Client: The target is a bacterial DUF1272 domain-containing protein: MTELKSTLTCPKCREASTETMPTNACRFFYDCPHCSEKLRPLAGDCCVFCSYGDVPCPPIQEARANGTPAKCC

The starting antibody Fv is: VH: QVQLVQSGAEVKKPGASVKVSCKASGYTSTKFFMNWMRQAPGQGLEWMGWIFTVNGSTKYADKFQGRVTFTLDTSISTAYMELSRLRSDDTAVYYCARGDSIPDLDLAYWGQGTLVTVSS VL: DVVMTQSPLSLPVTLGQPASISCRSSQSLVNSNGNTKLHWYLQKPGQSPQLLIYKASNRASGVPDRFSGSGSGTDFTLKISRVEAEDVGVYYCMQSLGGSSTFGQGTKLEIK

Predicted starting complex, target first:
Amino acid sequence: MTELKSTLTCPKCREASTETMPTNACRFFYDCPHCSEKLRPLAGDCCVFCSYGDVPCPPIQEARANGTPAKCC
Amino acid sequence: QVQLVQSGAEVKKPGASVKVSCKASGYTSTKFFMNWMRQAPGQGLEWMGWIFTVNGSTKYADKFQGRVTFTLDTSISTAYMELSRLRSDDTAVYYCARGDSIPDLDLAYWGQGTLVTVSS
Amino acid sequence: DVVMTQSPLSLPVTLGQPASISCRSSQSLVNSNGNTKLHWYLQKPGQSPQLLIYKASNRASGVPDRFSGSGSGTDFTLKISRVEAEDVGVYYCMQSLGGSSTFGQGTKLEIK
């Protein structure tokens, strides 16, 4: 089913952070808790989890499972 | 399974540059840090830095800052290391290595190594 | 910069006997998540390095259980319970804290 946890990897310090993802909102801004690097999604991604996480945000997961187009939150 | 295949041996003169390629193949995540190491003959391993495939960010060891550049060509799954202003003490085997997944820092997969010889 | 110091640098061992390699860091290798960013590699003669132990104590896939890692903070140990001929090579510890990495000098294990 839909995973609610995603592990983000910081592009500066390489440290991992496991976060519980919102089910009905997108996390667009994220400060690395280890080095304070400010993360933003890459062009074309909805949220920081889609860019830097091992699991995409729940709306994207659900759209892929249903074969429907997803809109960013 | 992940495989890293590096470009062939190079012979260079002092002052030149060398560009070593590392082609990744296999499955698993495309989000990883490609690390570069070198090993001079009879010496230990020395970390040179990494490039992150997600956004192209780099980190260089202080010793190589200003002389080394890492790049990616994601269309052919290939990372590159370019070292400029070569000296004879840059003669070494150069390795690429990566982990299996993020945030993998364990360097589970290594290339076969590329000998770069710098001689006059 | 984190300094990694291995001892001994040369380790002759009798086949079937235990071996122990020490690695010390100039600062704690525990990150803010509690993970220890210390890893061990073996480079057999003529080969690329291979991962043995990650995060101080976890054996990599395919590594025999005669290899074990221990330690925390700044002091780490790699142990081989019974040395076999295929264990010959150079052992490196490496730290990966904070996005930079540093190898120890290496410990050359030989059969005497």

Consultant: All structures and effects on binding discussed here are computed, not measured.

Client: Numbering each chain sequentially, the first candidate is VH N35E + VL G98K. What happens?

Consultant: VH N35 grazes target R14, and VL G98 lies at the edge of target C13 and E15. The candidate ranks far worse than the start. No reliable binding pose emerges; the larger, charged side chains may not fit, but their effects cannot be separated.

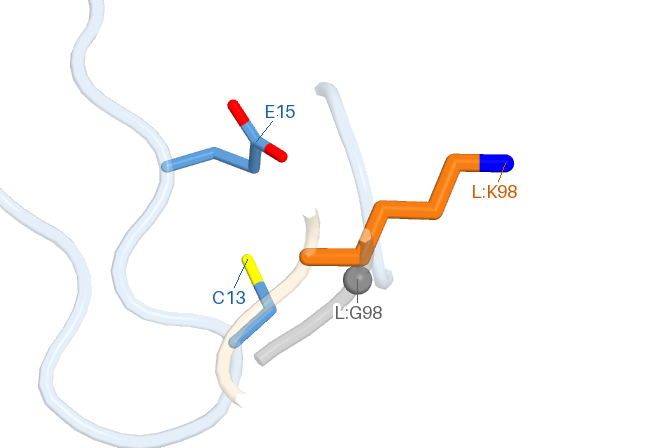
VL G98K beside target C13 and E15, with the old side chain gray, the new one orange and target residues blue. Dashes in these pictures mark polar contacts in a single prediction; the text counts only contacts that most of the models share.

Client: What about VH K31E + V54L + I102L?

Consultant: VH K31 hydrogen-bonds to the backbone of target C50, S51 and G53, VH V54 rests against target Y52, and VH I102 has no consistent contact. Predicted affinity is much lower, and the binding geometry is uncertain. One plausible cause is that glutamate cannot donate hydrogen bonds to backbone carbonyls as lysine does.

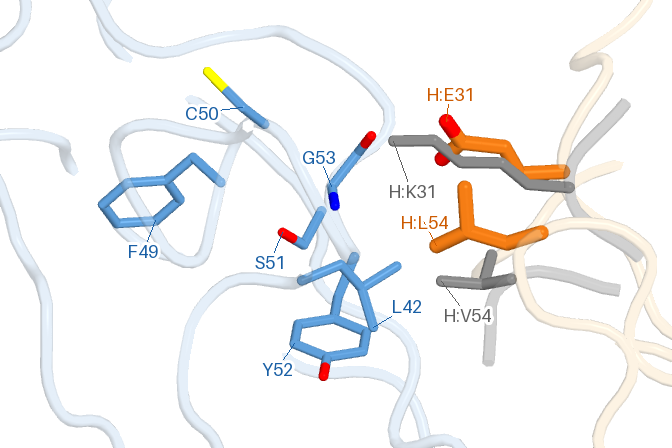
VH K31E + V54L near target C50, S51, Y52 and G53.

Client: How does VH F33Y + VL N33Y fare?

Consultant: VH F33 lies against target T9 and R14, while VL N33 hydrogen-bonds to the backbone of target A16. The result is a large predicted loss, with no dependable pose. The added hydroxyl in VH might crowd the target, or the ring in VL might disrupt the backbone bond.

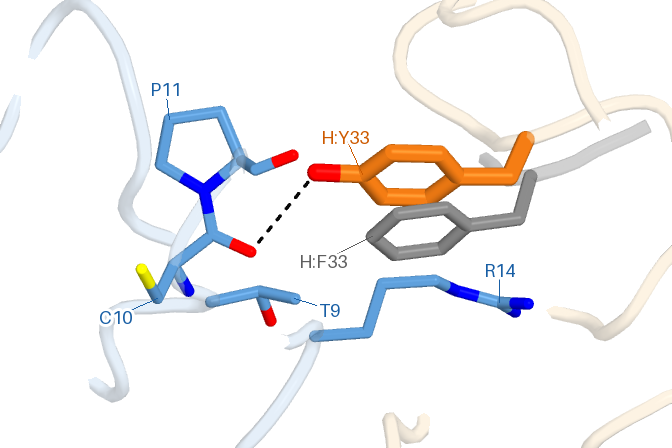
VH F33Y with target T9, C10, P11 and R14.

Client: And VH W50E + N55W + I102R?

Consultant: VH W50 presses against target R14, VH N55 skims target P11, L42 and Y52, and VH I102 has no regular partner. Together the mutations are expected to reduce affinity greatly, and the complex is poorly defined. Glutamate could in principle pair with arginine, but may be no substitute for a broad aromatic face. Either other mutation could also be responsible.

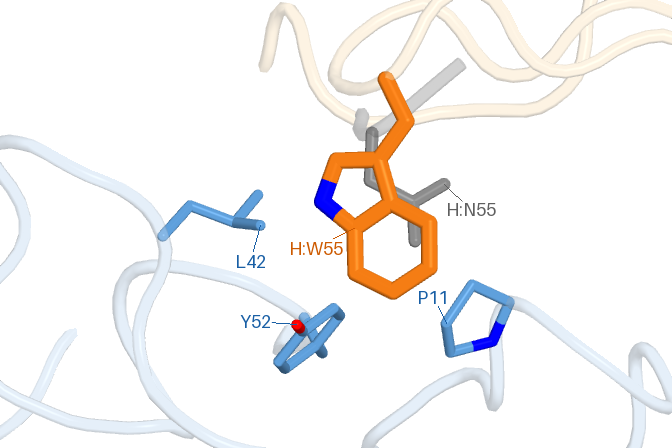
VH N55W near target P11, L42 and Y52.

Client: What does VH N35W + V54R do?

Consultant: VH N35 only just reaches target R14, and VH V54 sits against target Y52. The modelled interface deteriorates severely, leaving no trustworthy pose. Tryptophan may overfill a small space, or arginine may spoil a compact hydrophobic contact.

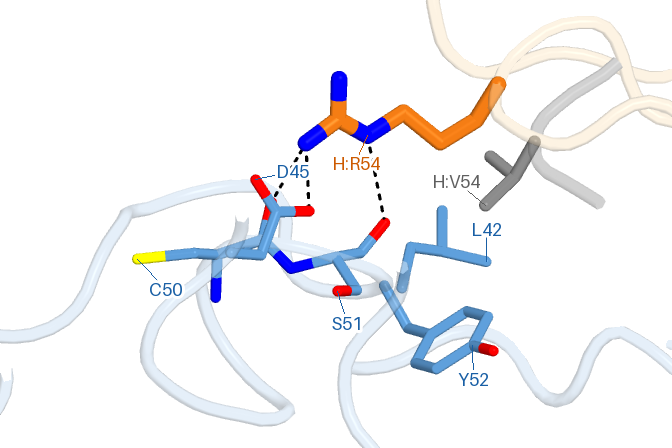
VH V54R with target L42, D45 and Y52.

Client: What about VH F52M alone?

Consultant: This CDR-H2 ring contacts target T9, P11 and Y52. The candidate ranks far worse and cannot be placed with confidence. Methionine is also hydrophobic, so the patch probably needs phenylalanine's flat, rigid shape as well.

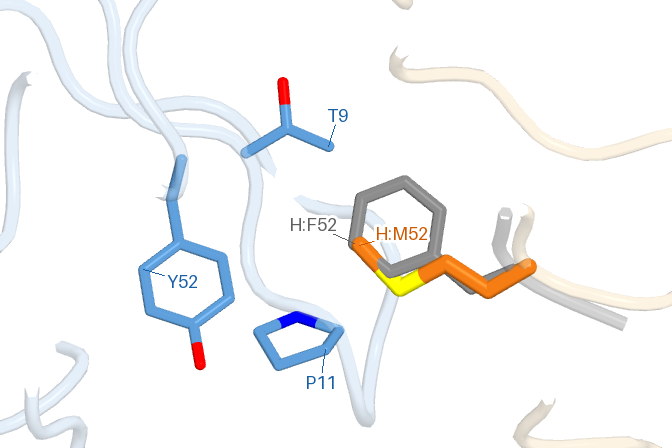
VH F52M beside target T9, P11 and Y52.

Client: How does VH N55D compare?

Consultant: VH N55, also in CDR-H2, makes only glancing contact with target P11, L42 and Y52. The modelled interface improves, making this the best design so far. Aspartate hydrogen-bonds to target Y52 and lies against it. Its carboxylate is probably a stronger acceptor for the tyrosine hydroxyl, at almost the same size as asparagine.

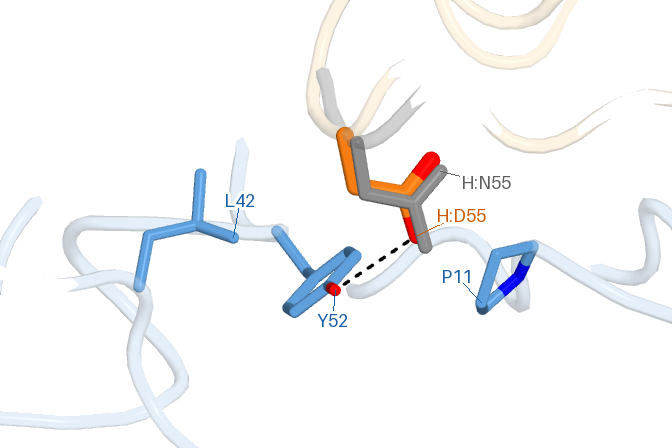
VH N55D with target P11, L42 and Y52.

Client: With VH D55 carried forward, what does VL S32A do?

Consultant: VL S32, in CDR-L1, hydrogen-bonds to target H34. Predicted affinity is essentially unchanged, and serine stays. Alanine loses the bond and merely brushes the histidine, suggesting that this bond contributes little, perhaps because water can replace it.

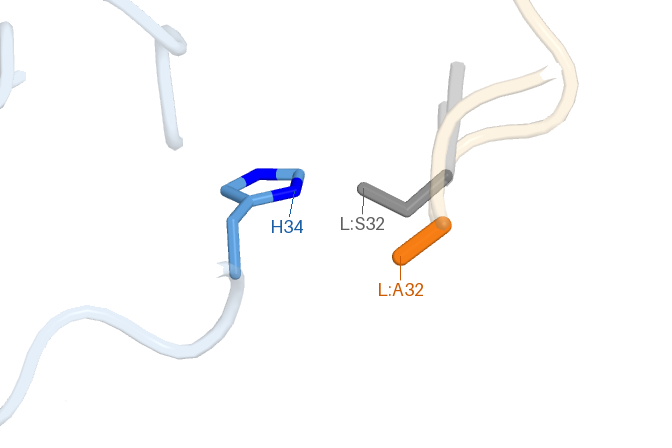
VL S32A beside target H34.

Client: And VL G98F?

Consultant: In the best design so far, the backbone of VL G98 in CDR-L3 hydrogen-bonds to target R14. The mutation brings a large predicted loss. Phenylalanine only skims target C13 and E15, and the backbones of VL S96 and S100 also lose their bonds to target R14, although VL G99 gains a backbone bond to target C13. The bulky ring probably reshapes the loop that holds the arginine.

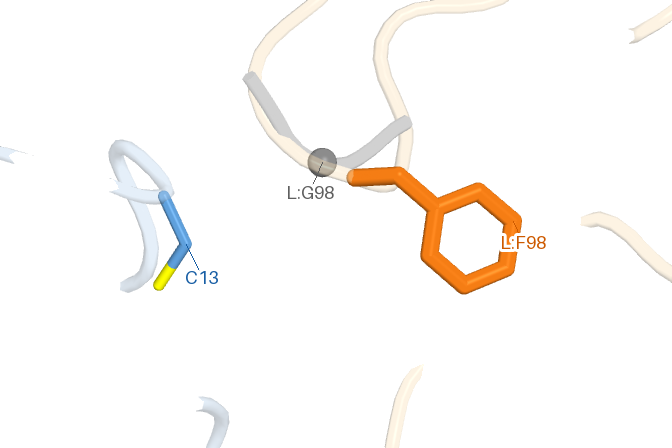
VL G98F near target C13.

Client: What follows from VH K31G + W50N?

Consultant: VH K31 bonds to the backbone of target C50, S51 and G53, and VH W50 lies against target R14. Predicted affinity is far lower, with no credible pose. Shrinking both side chains probably removes support from two parts of the site at once.

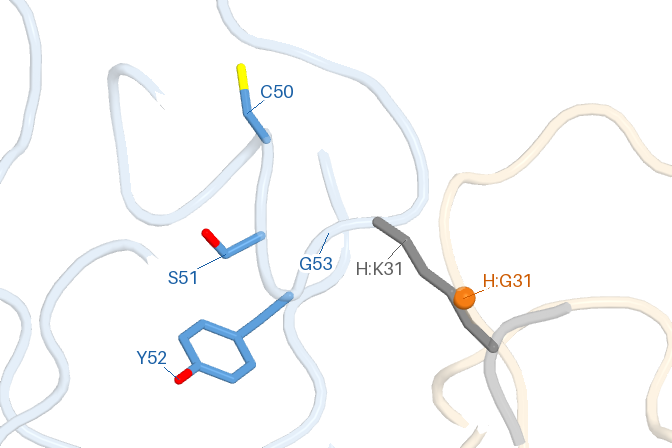
VH K31G with target C50, S51, Y52 and G53.

Client: How about VH F33M?

Consultant: VH F33, in CDR-H1, rests on target T9 and R14. This mutation alone is expected to reduce affinity sharply. The new contacts are uncertain, but a flexible methionine probably cannot reproduce the ring's flat surface against the arginine.

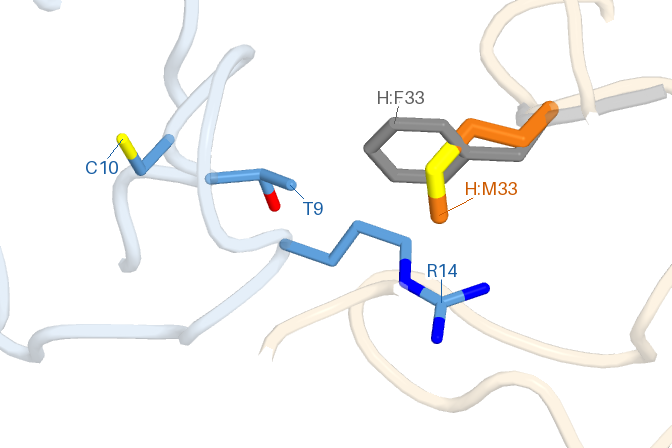
VH F33M, laid onto the earlier design's pose, with target T9, C10 and R14.

Client: What happens with VH S57Y?

Consultant: VH S57 lightly contacts target P11 in the best design so far. The candidate ranks far worse, and its placement is unresolved. There may be too little room for tyrosine between CDR-H2 and this target loop.

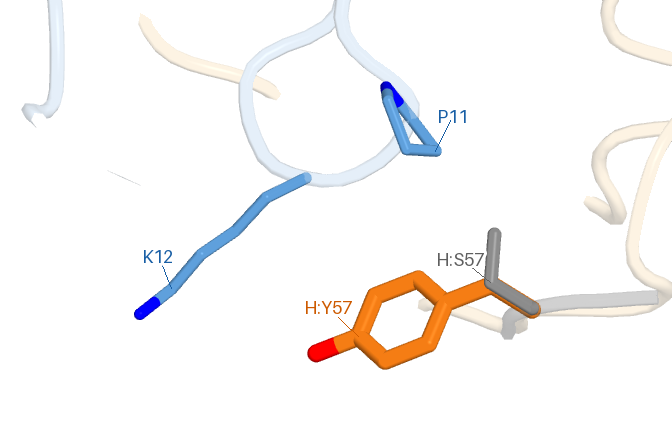
VH S57Y beside target P11 and K12.

Client: And VH K31Y + I102L?

Consultant: VH K31 bonds to the target backbone at C50, S51 and G53, while VH I102 now grazes target T9. The modelled interface deteriorates badly. Without a reliable pose, loss of the lysine's bonds is a reasonable guess, though leucine may contribute.

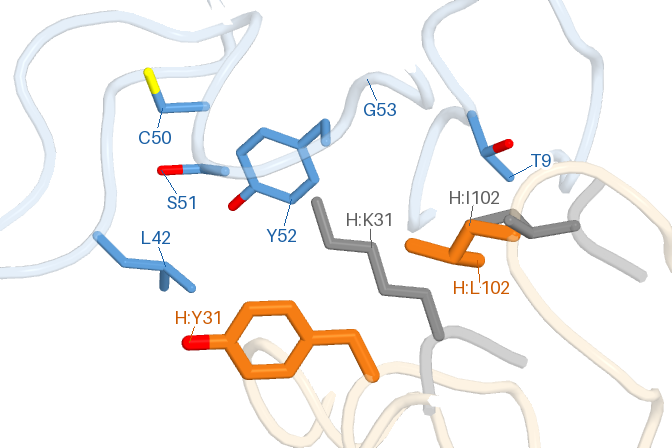
VH K31Y + I102L near target T9, C50, S51 and G53.

Client: What does VH K31Y do by itself?

Consultant: It replaces the same backbone-bonding lysine while keeping VH I102. Predicted affinity is lower than for the best design so far, so lysine stays. Tyrosine only brushes target C50, S51 and G53, and the missing hydrogen bonds probably explain the loss. The drop is smaller than with the pair, suggesting that VH I102L adds harm in that combination.

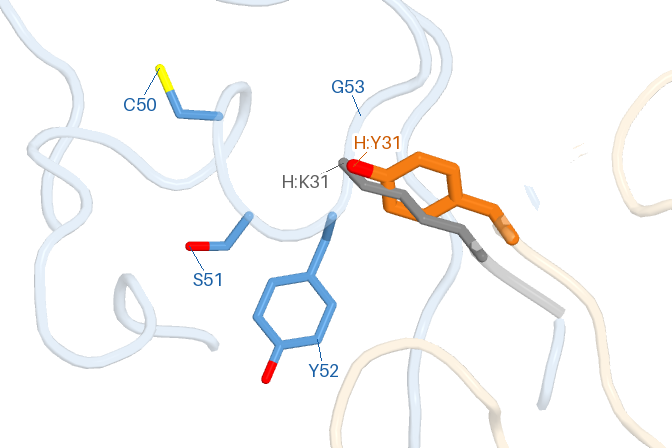
VH K31Y with target C50, S51, Y52 and G53.

Client: How does VH I102M + VL G99P fare?

Consultant: VH I102, in CDR-H3, just reaches target T9, and VL G99 has faint contacts with target K12, C13 and R14. The pair gives a predicted gain and joins the best design so far. Methionine settles against target T9, while proline keeps the same faint contacts. Methionine's longer reach may improve packing and proline may stiffen CDR-L3, but neither can be credited alone.

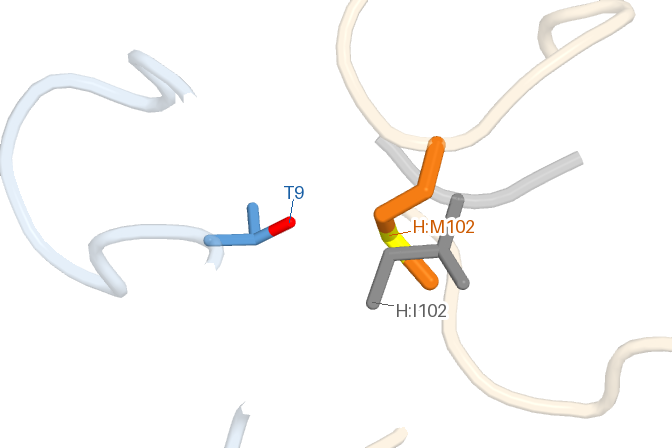
VH I102M beside target T9.

Client: From there, what about VH L105T + VL N35I + VL S100T?

Consultant: VH L105 lies against target R14, the backbone of VL S100 hydrogen-bonds to that arginine, and VL N35 has no lasting target contact. The combination is expected to enhance affinity, and all three mutations are carried forward. Both threonines keep their predecessors' contacts, and VL I35 still has no steady partner. Elsewhere, VH M102 gains packing against target Y52, while VH K31 loses its bond to target G53. The loops may settle differently, but the contacts do not single out a cause.

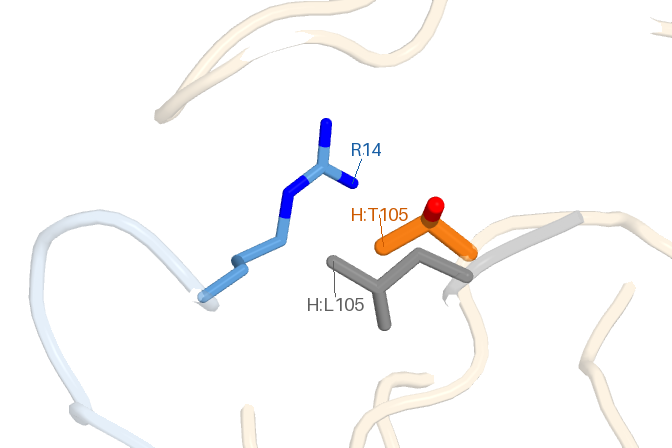
VH L105T beside target R14.

Client: What does the reversal VH T105L show?

Consultant: VH T105, in CDR-H3, rests against target R14. Restoring leucine ranks worse, so threonine is kept. Leucine now makes no consistent target contact, and VH M102 loses target Y52, even though VH K31 regains its bond to target G53 and VL K37 forms a salt bridge with target E15. Threonine thus appears useful in this background, perhaps because its smaller size lets CDR-H3 sit more snugly.

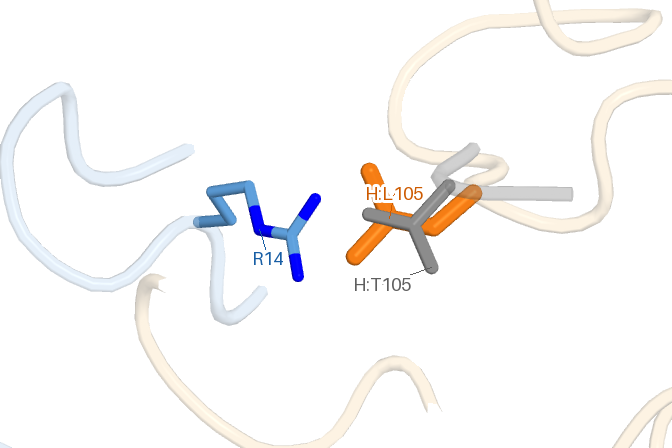
VH T105L beside target R14.

Client: And VL N33V + G98A?

Consultant: VL N33 hydrogen-bonds to the backbone of target A16, and the VL G98 backbone bonds to target R14. Predicted affinity is much lower, and no convincing pose remains. Valine's side chain cannot hydrogen-bond, and even alanine's methyl group might disturb a turn that needs glycine; either could account for the loss.

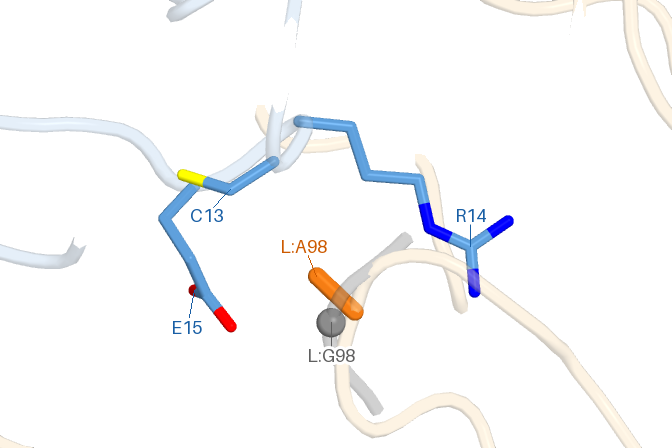
VL G98A near target C13, R14 and E15.

Client: Which design is best overall?

Consultant: It carries VH N55D + I102M + L105T and VL N35I + G99P + S100T. It ranks far better than the start and has a confidently predicted interface. Its sequence is: VH: QVQLVQSGAEVKKPGASVKVSCKASGYTSTKFFMNWMRQAPGQGLEWMGWIFTVDGSTKYADKFQGRVTFTLDTSISTAYMELSRLRSDDTAVYYCARGDSMPDTDLAYWGQGTLVTVSS VL: DVVMTQSPLSLPVTLGQPASISCRSSQSLVNSNGITKLHWYLQKPGQSPQLLIYKASNRASGVPDRFSGSGSGTDFTLKISRVEAEDVGVYYCMQSLGPTSTFGQGTKLEIK

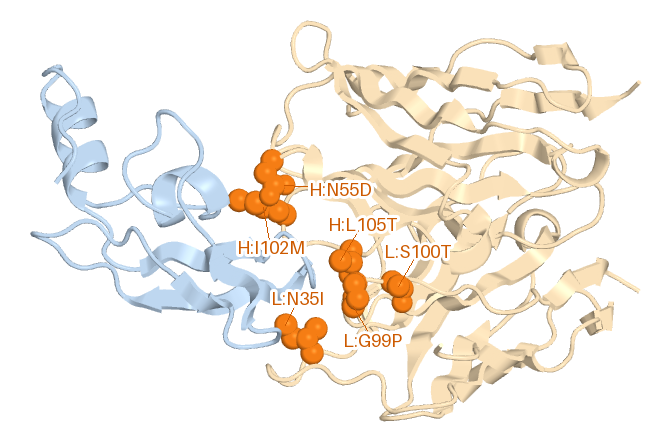
The whole final complex, with the target pale blue, the binder pale orange and side chains that differ from the start as orange spheres.

Client: What does this target want from a binder?

Consultant: The predictions favor surrounding target R14. The aromatic rings of VH F33 and W50 and the small VH T105 pack against it, while the backbones of VL G98 and T100 and the side chain of VL S101 supply hydrogen bonds.

Around target T9, P11 and Y52, they favor an aromatic VH F52, hydrophobic VH V54 and M102, and a compact acceptor, VH D55, for the tyrosine. VH K31 provides a long hydrogen-bond donor for the backbone of target C50 and S51. On the polar side, VL N31 bonds to target E15 and VL N33 to the backbone of target A16, though neither contribution is isolated. The bond from VL S32 to target H34 appears dispensable.

The predictions argue against replacing VH F33 or F52 with methionine, giving up the lysine at VH 31, or putting bulky rings at VH 57 or VL 98. Mutations at VH N35, W50 and V54 and at VL N33 appear only in combinations with large predicted losses, so keeping those residues is prudent, although their individual importance is less certain.